Engineer: The target is a fimbrial protein from Enterobacteriaceae, with this sequence: MNNRFNAIAVAIALLGISTGTAQAANTTIITVIANIVASPCTVSTETLNIDLGDIQASALEAAGSTTPWSPVNSILLTDCPAGTSSVIASFQGTPATNGDSDGYKNEGAAPTISVQLADNESTPKMLSTGKTESLNIVNKAAQVDVKARLYSSGVAAPGAVKATINVEFEYK

The starting minibinder is: SLSEEERERRLERMMREIERYIEENPDFIEELLRFIRKGDPSKAYLLAVHRVHKQNPDFDTKFDEEEIREAARRLKEFVERLQQ

Predicted complex (target, then binder):
């Protein structure tokens, strides 16, 4: 029998050591991948990561709630040849399954959360899957300006939120 | 044809407008740094010009290659000072 312990002191120390691990990090990374599909312009922003940071689940508790828009981020096209008149960006991804007709499916665990992408017009146009943007060419360059937010259909489970959106470019 | 002094004033006006935009929109700095860290300040400049031109269509965007290289150099220096 090993009686090396002060029973009271050992019991208190063991309880103090057994505190549970609390991990509730709602990190959101939205990856926009620009794919080259027979492009005369060079795609200078091949991958765009929009990080919304940590979002408190309480901010997304009510159905229909959204986070603020992210800062604007741009995909830059360069070296557009003379004679290129316009560029069309086309957005593709998995549609949201939480009832958000404007959103992309969360690849993470929270089933009520979807990811919305929009342009940076004064009235933002939602860039759900299949939508397009027409790009003007200035200084042999063009760019796509995008911003992102979360949409909630109800109480959000903790966990990472991730959506992958592909942008394809066509010329006119 | 513009004198060198007139070209410098145009370039300074353009740079002040870009710098003002950056000061008002500090999140833009990281987008510029992605190109600057790759050794590509001319692409950082093109990004900045397009961003400002969308807000102000009267923003002058017609600069020759020498002016673009100089603007890119000034932009890189400005952004790097903000990182200190």
């Amino acid at each position: 029998m090993n009686n090396r312990f002060n029973a009271i002191a050992v019991a208190i120390a063991l309880l103090g050591i057994s505190t549970g691990t609390a991990q509730a990090a709602n990190t959101t990374i939205i990856t926009v991948i620009a794919n080259i599909v027979a492009s005369p312009c060079t795609v200078s922003t091949e991958t765009l990561n929009i990080d919304l940071g940590d979002i408190q689940a309480s901010a997304l508790e009510a159905a229909g709630s959204t986070t603020p828009w992210s800062p604007v981020n741009s995909i830059l096209l360069t070296d557009c040849p003379a004679g290129t008149s316009s560029v069309i960006a086309s957005f593709q991804g998995t549609p949201a399954t939480n009832g958000d007709s404007d959103g992309y499916k969360n690849e993470g665990a929270a089933p009520t959360i979807s990811v919305q992408l929009a342009d940076n017009e004064s009235t933002p146009k939602m860039l759900s899957t299949g939508k397009t943007e027409s790009l003007n060419i200035v200084n042999k360059a063009a760019q796509v300006d995008v911003k992102a937010r979360l949409y909630s259909s109800g109480v959000a489970a903790p966990g990472a939120v991730k959506a992958t959106i592909n942008v394809e470019f066509e010329y006119k | 044809s513009l004198s060198e002094e007139e070209r410098e004033r145009r370039l300074e006006r353009m740079m002040r407008e870009i710098e003002r935009y950056i000061e008002e929109n500090p999140d833009f700095i990281e987008e510029l740094l992605r190109f600057i860290r790759k050794g590509d300040p001319s692409k950082a400049y093109l990004l900045a010009v397009h961003r400002v031109h969308k807000q102000n269509p009267d923003f002058d965007t017609k600069f020759d290659e020498e002016e673009i290289r100089e603007a890119a150099r000034r932009l890189k220096e400005f952004v790097e000072r903000l990182q200190q």

Analyst: Every structure and binding outcome here is a prediction from a scored model of the interface, not a measurement.

Engineer: What does H50F, in the binder's third helix, do?

Analyst: Predicted affinity rises, and this variant becomes the reference, the best design so far. His50 hydrogen-bonds to the backbone of target Val138 and Ala141 and rests against them, Ala142 and Gln143. Phe50 gives up the hydrogen bonds but keeps the packing and reaches target Leu76, while binder Leu47 gains contact with target Ser74. Nonpolar coverage seems to matter more here than those bonds.

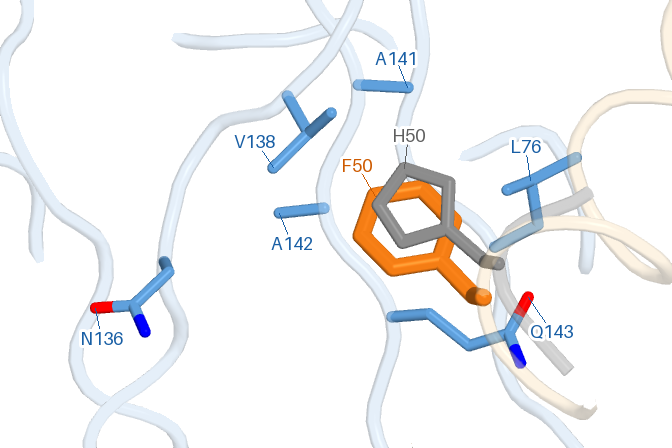
H50F, with the old side chain gray, the new one orange and target residues blue, including Leu76, Val138 and Ala141. Throughout, dashed lines are the polar contacts of just the one model drawn; the description keeps to bonds found in a majority of the models.

Engineer: And F35E, in the second helix?

Analyst: It scores far below the reference. Phe35 lies against target Ser44 and Leu76, whereas the glutamate variant cannot be placed reliably. A charge is probably a poor substitute for a ring covering leucine.

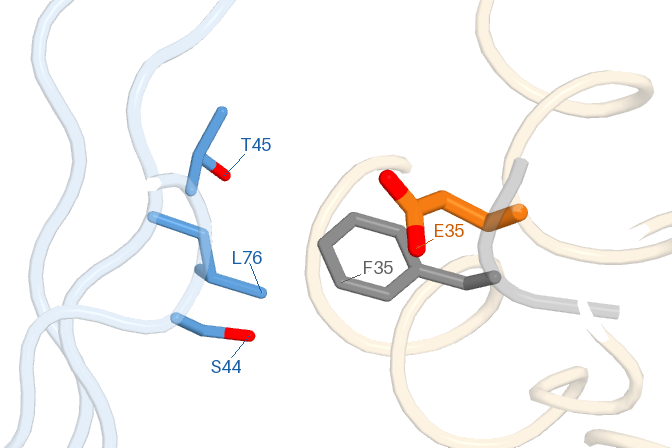
F35E beside target Ser44, Thr45 and Leu76.

Engineer: How does E31Y, in the same helix, fare?

Analyst: Computed binding goes down sharply. Glu31 contacts target Asn73 and hydrogen-bonds to the backbone of Ser74. With tyrosine no dependable complex emerges, perhaps because the bulky ring cannot fit this polar contact.

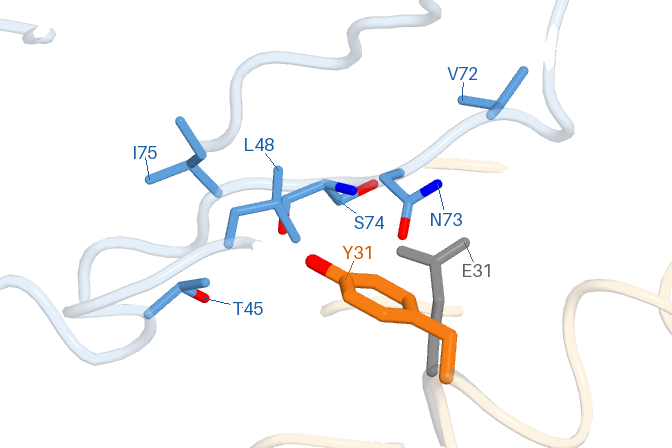
The E31Y variant laid onto the earlier design's pose, near target Val72, Asn73 and Ser74.

Engineer: What about F35Q, L47D and T61K together?

Analyst: They are predicted to destabilize the complex greatly. In the reference, Phe35 meets target Ser44 and Leu76, Leu47 meets target Ser74, and the backbone of loop residue Thr61 bonds to target Asn139. The variant's placement is uncertain. Losing hydrophobic side chains is a plausible cause, but no replacement can be singled out.

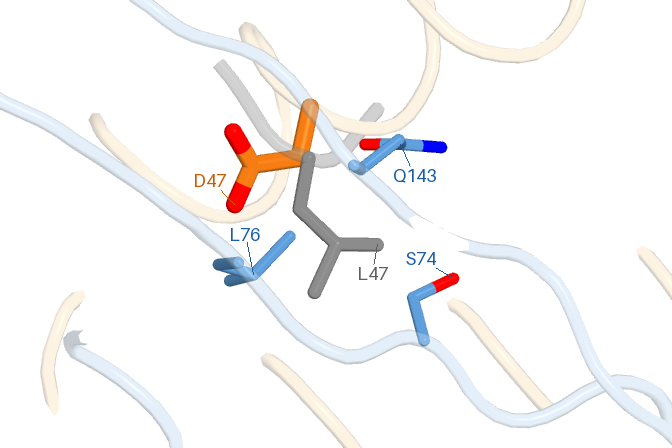
L47D beside target Ser74, Leu76 and Gln143.

Engineer: What follows from R10M in the first helix, D27H in the second and T61V in the loop?

Analyst: Computed binding goes up greatly, and all three enter the reference. Position 10 has no lasting target contact either way, and His27 rests on target Pro71 as Asp27 does. Val61 only grazes target Asn139, where Thr61 makes a backbone hydrogen bond, and binder Phe59 gains contact with target Val138. These modest shifts neither explain so large a gain nor show which replacement supplies it.

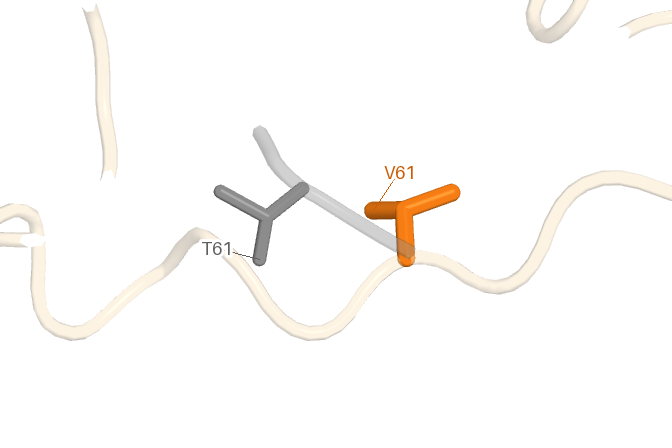
T61V, with the old binder laid onto the new pose and no target residue close enough to draw.

Engineer: And R51S in the third helix with I68V in the fourth?

Analyst: Predicted affinity falls steeply. Arg51 rests on target Val72, hydrogen-bonds to its backbone and to Ser74, and forms a salt bridge with Asp145. Binder Ile68 touches target Asn139. The variant has no trustworthy bound arrangement. Serine lacks arginine's reach and charge, though the shorter Val68 may contribute too.

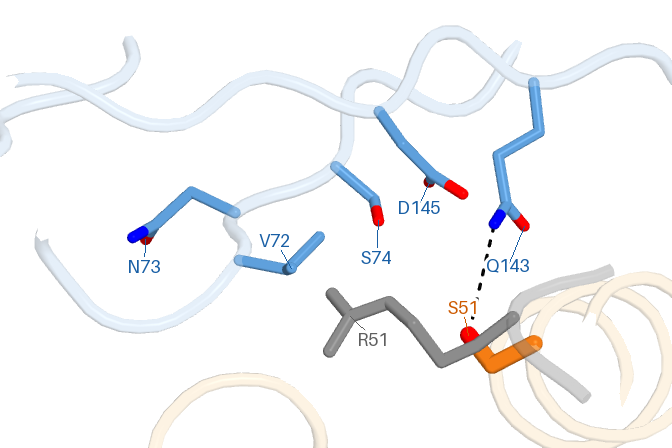
R51S near target Val72, Ser74 and Asp145.

Engineer: How about R51A with the loop replacement F63H?

Analyst: This pair also scores far below the reference, and its binding geometry is unresolved. Alanine cannot supply Arg51's polar bonds. Phe63 bonds to target Asn139 through its backbone, which histidine could also do, so suspicion falls on losing arginine, without proof.

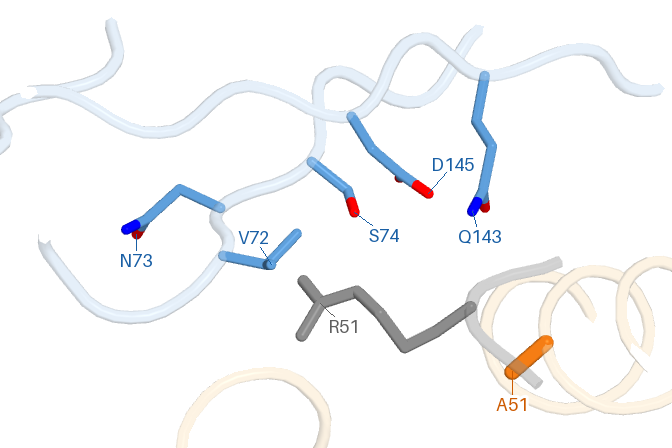
R51A with target Val72, Ser74 and Asp145.

Engineer: What does F35S do?

Analyst: Computed binding drops a long way, leaving no reliable placement. Serine is uncharged, so glutamate's charge is unlikely to be the whole problem at this position. Both replacements remove the broad nonpolar surface that Phe35 lays against target Ser44 and Leu76.

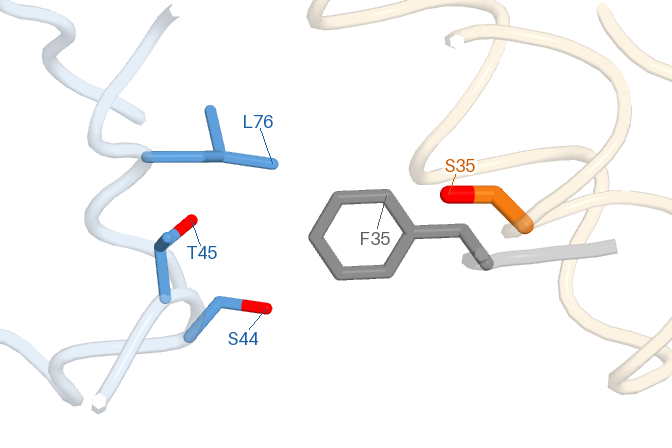
F35S near target Ser44, Thr45 and Leu76.

Engineer: And F50S with V61F?

Analyst: The variant is far inferior by the score. Phe50 covers target Ala141, Ala142 and Gln143, while Ser50 reaches only Gln143. Binder Leu47 trades its contacts with target Ser74 and Gln143 for Leu76, and binder Arg51 loses its salt bridge. Phe61 gains a backbone bond to target Asn139. Removing the ring at 50 may unsettle its neighbors, though the two replacements are not separated.

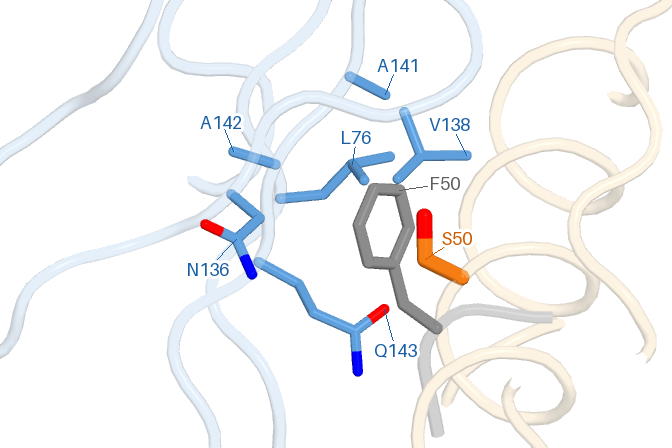
F50S facing target Ala141, Ala142 and Gln143.

Engineer: What happens with R51N alone?

Analyst: It is predicted to destabilize the complex severely, and no convincing pose remains. This isolates the importance of Arg51. Asparagine can hydrogen-bond, but it is neutral and probably too short to link target Val72, Ser74 and Asp145.

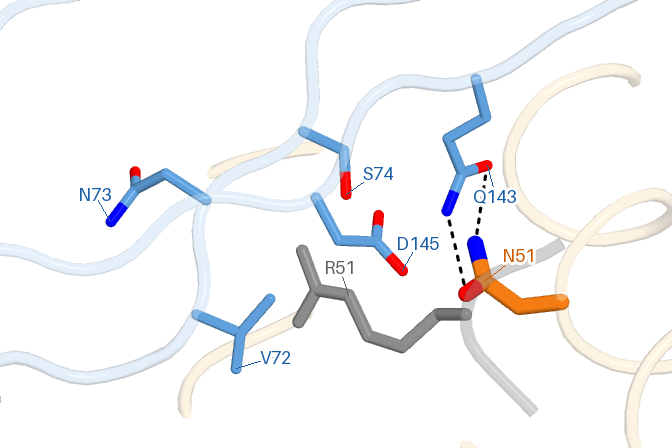
R51N beside target Val72, Ser74 and Asp145.

Engineer: How does K43Q, in the third helix, compare?

Analyst: Predicted affinity falls a great deal. Like Lys43, Gln43 hydrogen-bonds to target Ser44 and touches Leu76 and Thr78, losing only the packing against Ser44. That hardly explains the size of the drop, though the missing positive charge might matter.

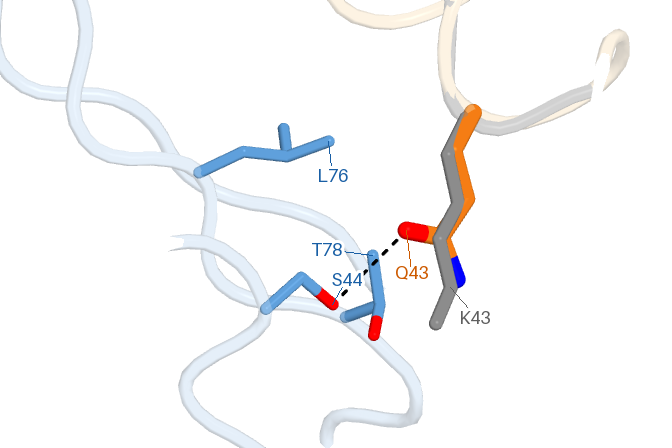
K43Q with target Ser44, Leu76 and Thr78.

Engineer: What about F50W, Q55E and F63Y?

Analyst: Together they score far below the reference. Beforehand, Phe50 sits against target Ala141 through Gln143, binder Gln55 hydrogen-bonds to target Glu121, and Phe63's backbone bonds to target Asn139. Afterward, the contacts cannot be assigned with confidence. Tryptophan may be too large, or Glu55 may repel target Glu121, but neither effect is isolated.

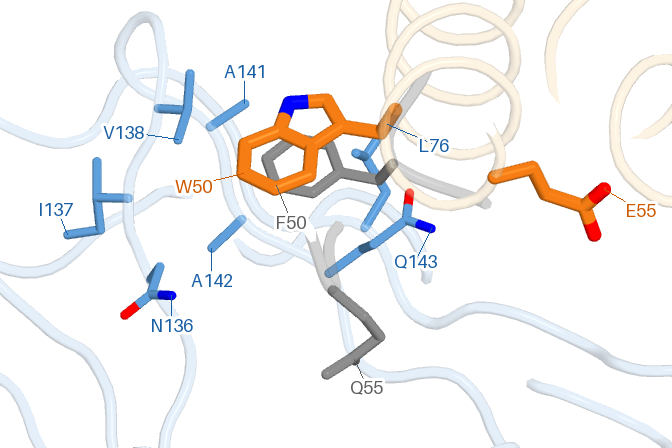
F50W and Q55E, with target residues including Val138, Ala141 and Gln143.

Engineer: And L47M, in the third helix?

Analyst: It is predicted to stabilize the complex, and Met47 joins the reference. It keeps leucine's contact with target Ser74 and backbone bond to Gln143, and also reaches target Leu76. The longer, flexible chain probably fits this strand surface more closely.

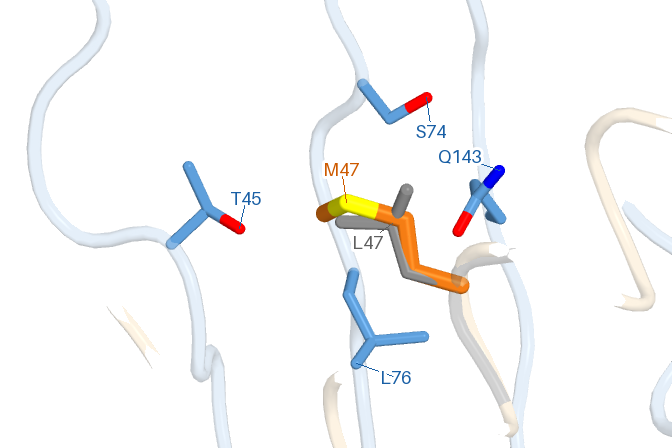
L47M beside target Ser74, Leu76 and Gln143.

Engineer: What does M47S do there?

Analyst: Computed binding goes down. Ser47 keeps the backbone bond to target Gln143 and adds a side-chain bond to it, but loses the packing against Ser74 and Leu76. The polar gain apparently does not repay the lost coverage.

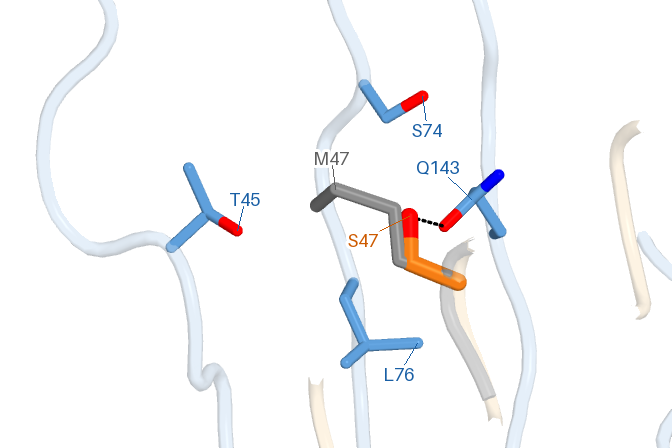
M47S near target Ser74, Leu76 and Gln143.

Engineer: How does F50M fare?

Analyst: It is inferior by the score. Met50 retains target Ala141, Ala142 and Gln143 but misses Leu76 and Val138, which Phe50 reaches in the current reference. Binder Met47 gains contact with target Gln143, and binder Lys54 a salt bridge to target Asp145, without making up the difference. The ring's shape seems to matter beyond hydrophobicity alone.

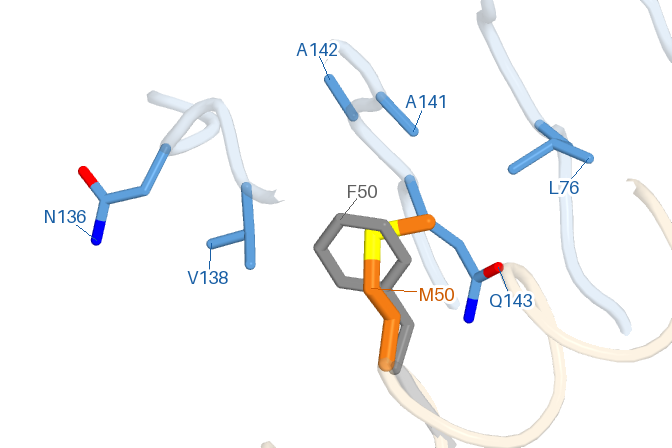
F50M among target Leu76, Val138, Ala141 and Gln143.

Engineer: What about E31Q with F63A?

Analyst: This variant scores above the reference and takes its place. Gln31 keeps glutamate's contacts with target Asn73 and Ser74 and adds a hydrogen bond to the backbone of Val72. Binder Ala63 preserves the backbone bond to target Asn139 without a ring. An amide can donate a hydrogen bond where a carboxylate cannot, which may help, though either replacement could be responsible.

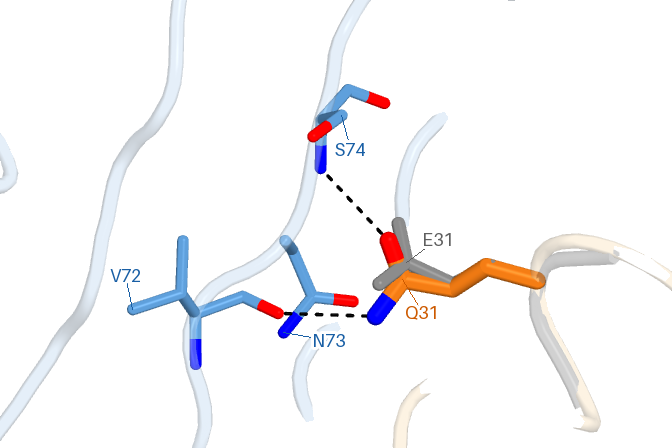
E31Q beside target Val72, Asn73 and Ser74.

Engineer: And Q55R, in the third helix?

Analyst: Predicted affinity is essentially unchanged, so the reference keeps Gln55. In this background neither side chain holds a steady contact with the target, which may explain the indifference.

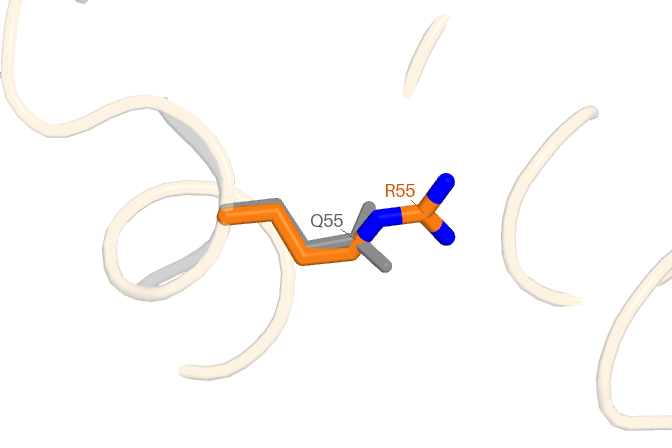
Q55R, with no target residue near enough to draw.

Engineer: What does the loop replacement K62E do?

Analyst: Predicted affinity falls. Lys62 only brushes target Asn139, and Glu62 only brushes target Val138 and Asn139. However, binder Val61 loses the backbone bond to Asn139 that it has in this reference, and binder Ile68 loses contact with that same target residue, while binder Leu46 gains it. The charge reversal may act indirectly by shifting the loop.

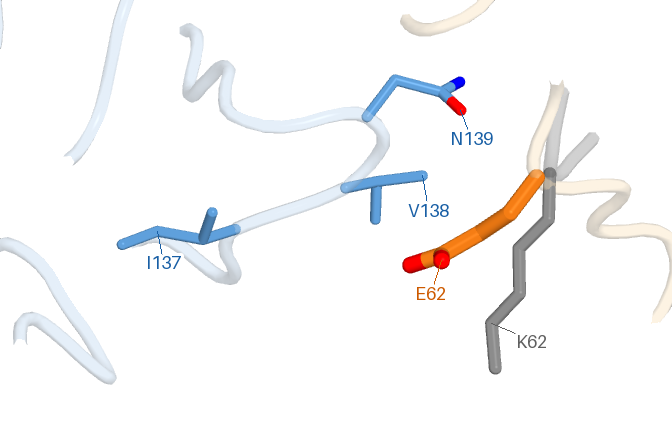
K62E near target Ile137, Val138 and Asn139.

Engineer: Which design is best overall?

Analyst: The one carrying R10M, D27H, E31Q, L47M, H50F, T61V and F63A. It scores far above the start, and its interface is confidently predicted.

Its sequence is: SLSEEERERMLERMMREIERYIEENPHFIEQLLRFIRKGDPSKAYLMAVFRVHKQNPDFDVKADEEEIREAARRLKEFVERLQQ

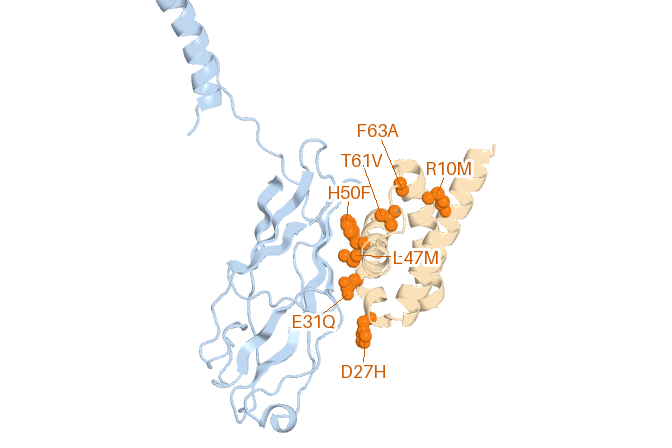
The whole final complex, with the target pale blue, the binder pale orange and side chains that differ from the start as orange spheres.

Engineer: So what does this target want from a binder?

Analyst: The predictions favor nonpolar coverage around target Leu76, supplied by binder Phe35, Leu46, Met47 and Phe50, with the ring at 50 extending over target Val138 and Ala141 through Gln143. Beside that patch they favor long polar side chains: Arg51 to link target Val72, Ser74 and Asp145, Lys43 against target Ser44, and glutamine or glutamate at 31 to bond to the target's backbone. The binder's loop holds target Asn139 through backbone atoms at 61 and 63, where valine and alanine suffice.

They disfavor serine or glutamate at 35, serine at 47, methionine at 50, tyrosine at 31, glutamine at 43, glutamate at 62 and shortening Arg51. At positions 47 and 50, packing is predicted to be worth more than an extra side-chain hydrogen bond.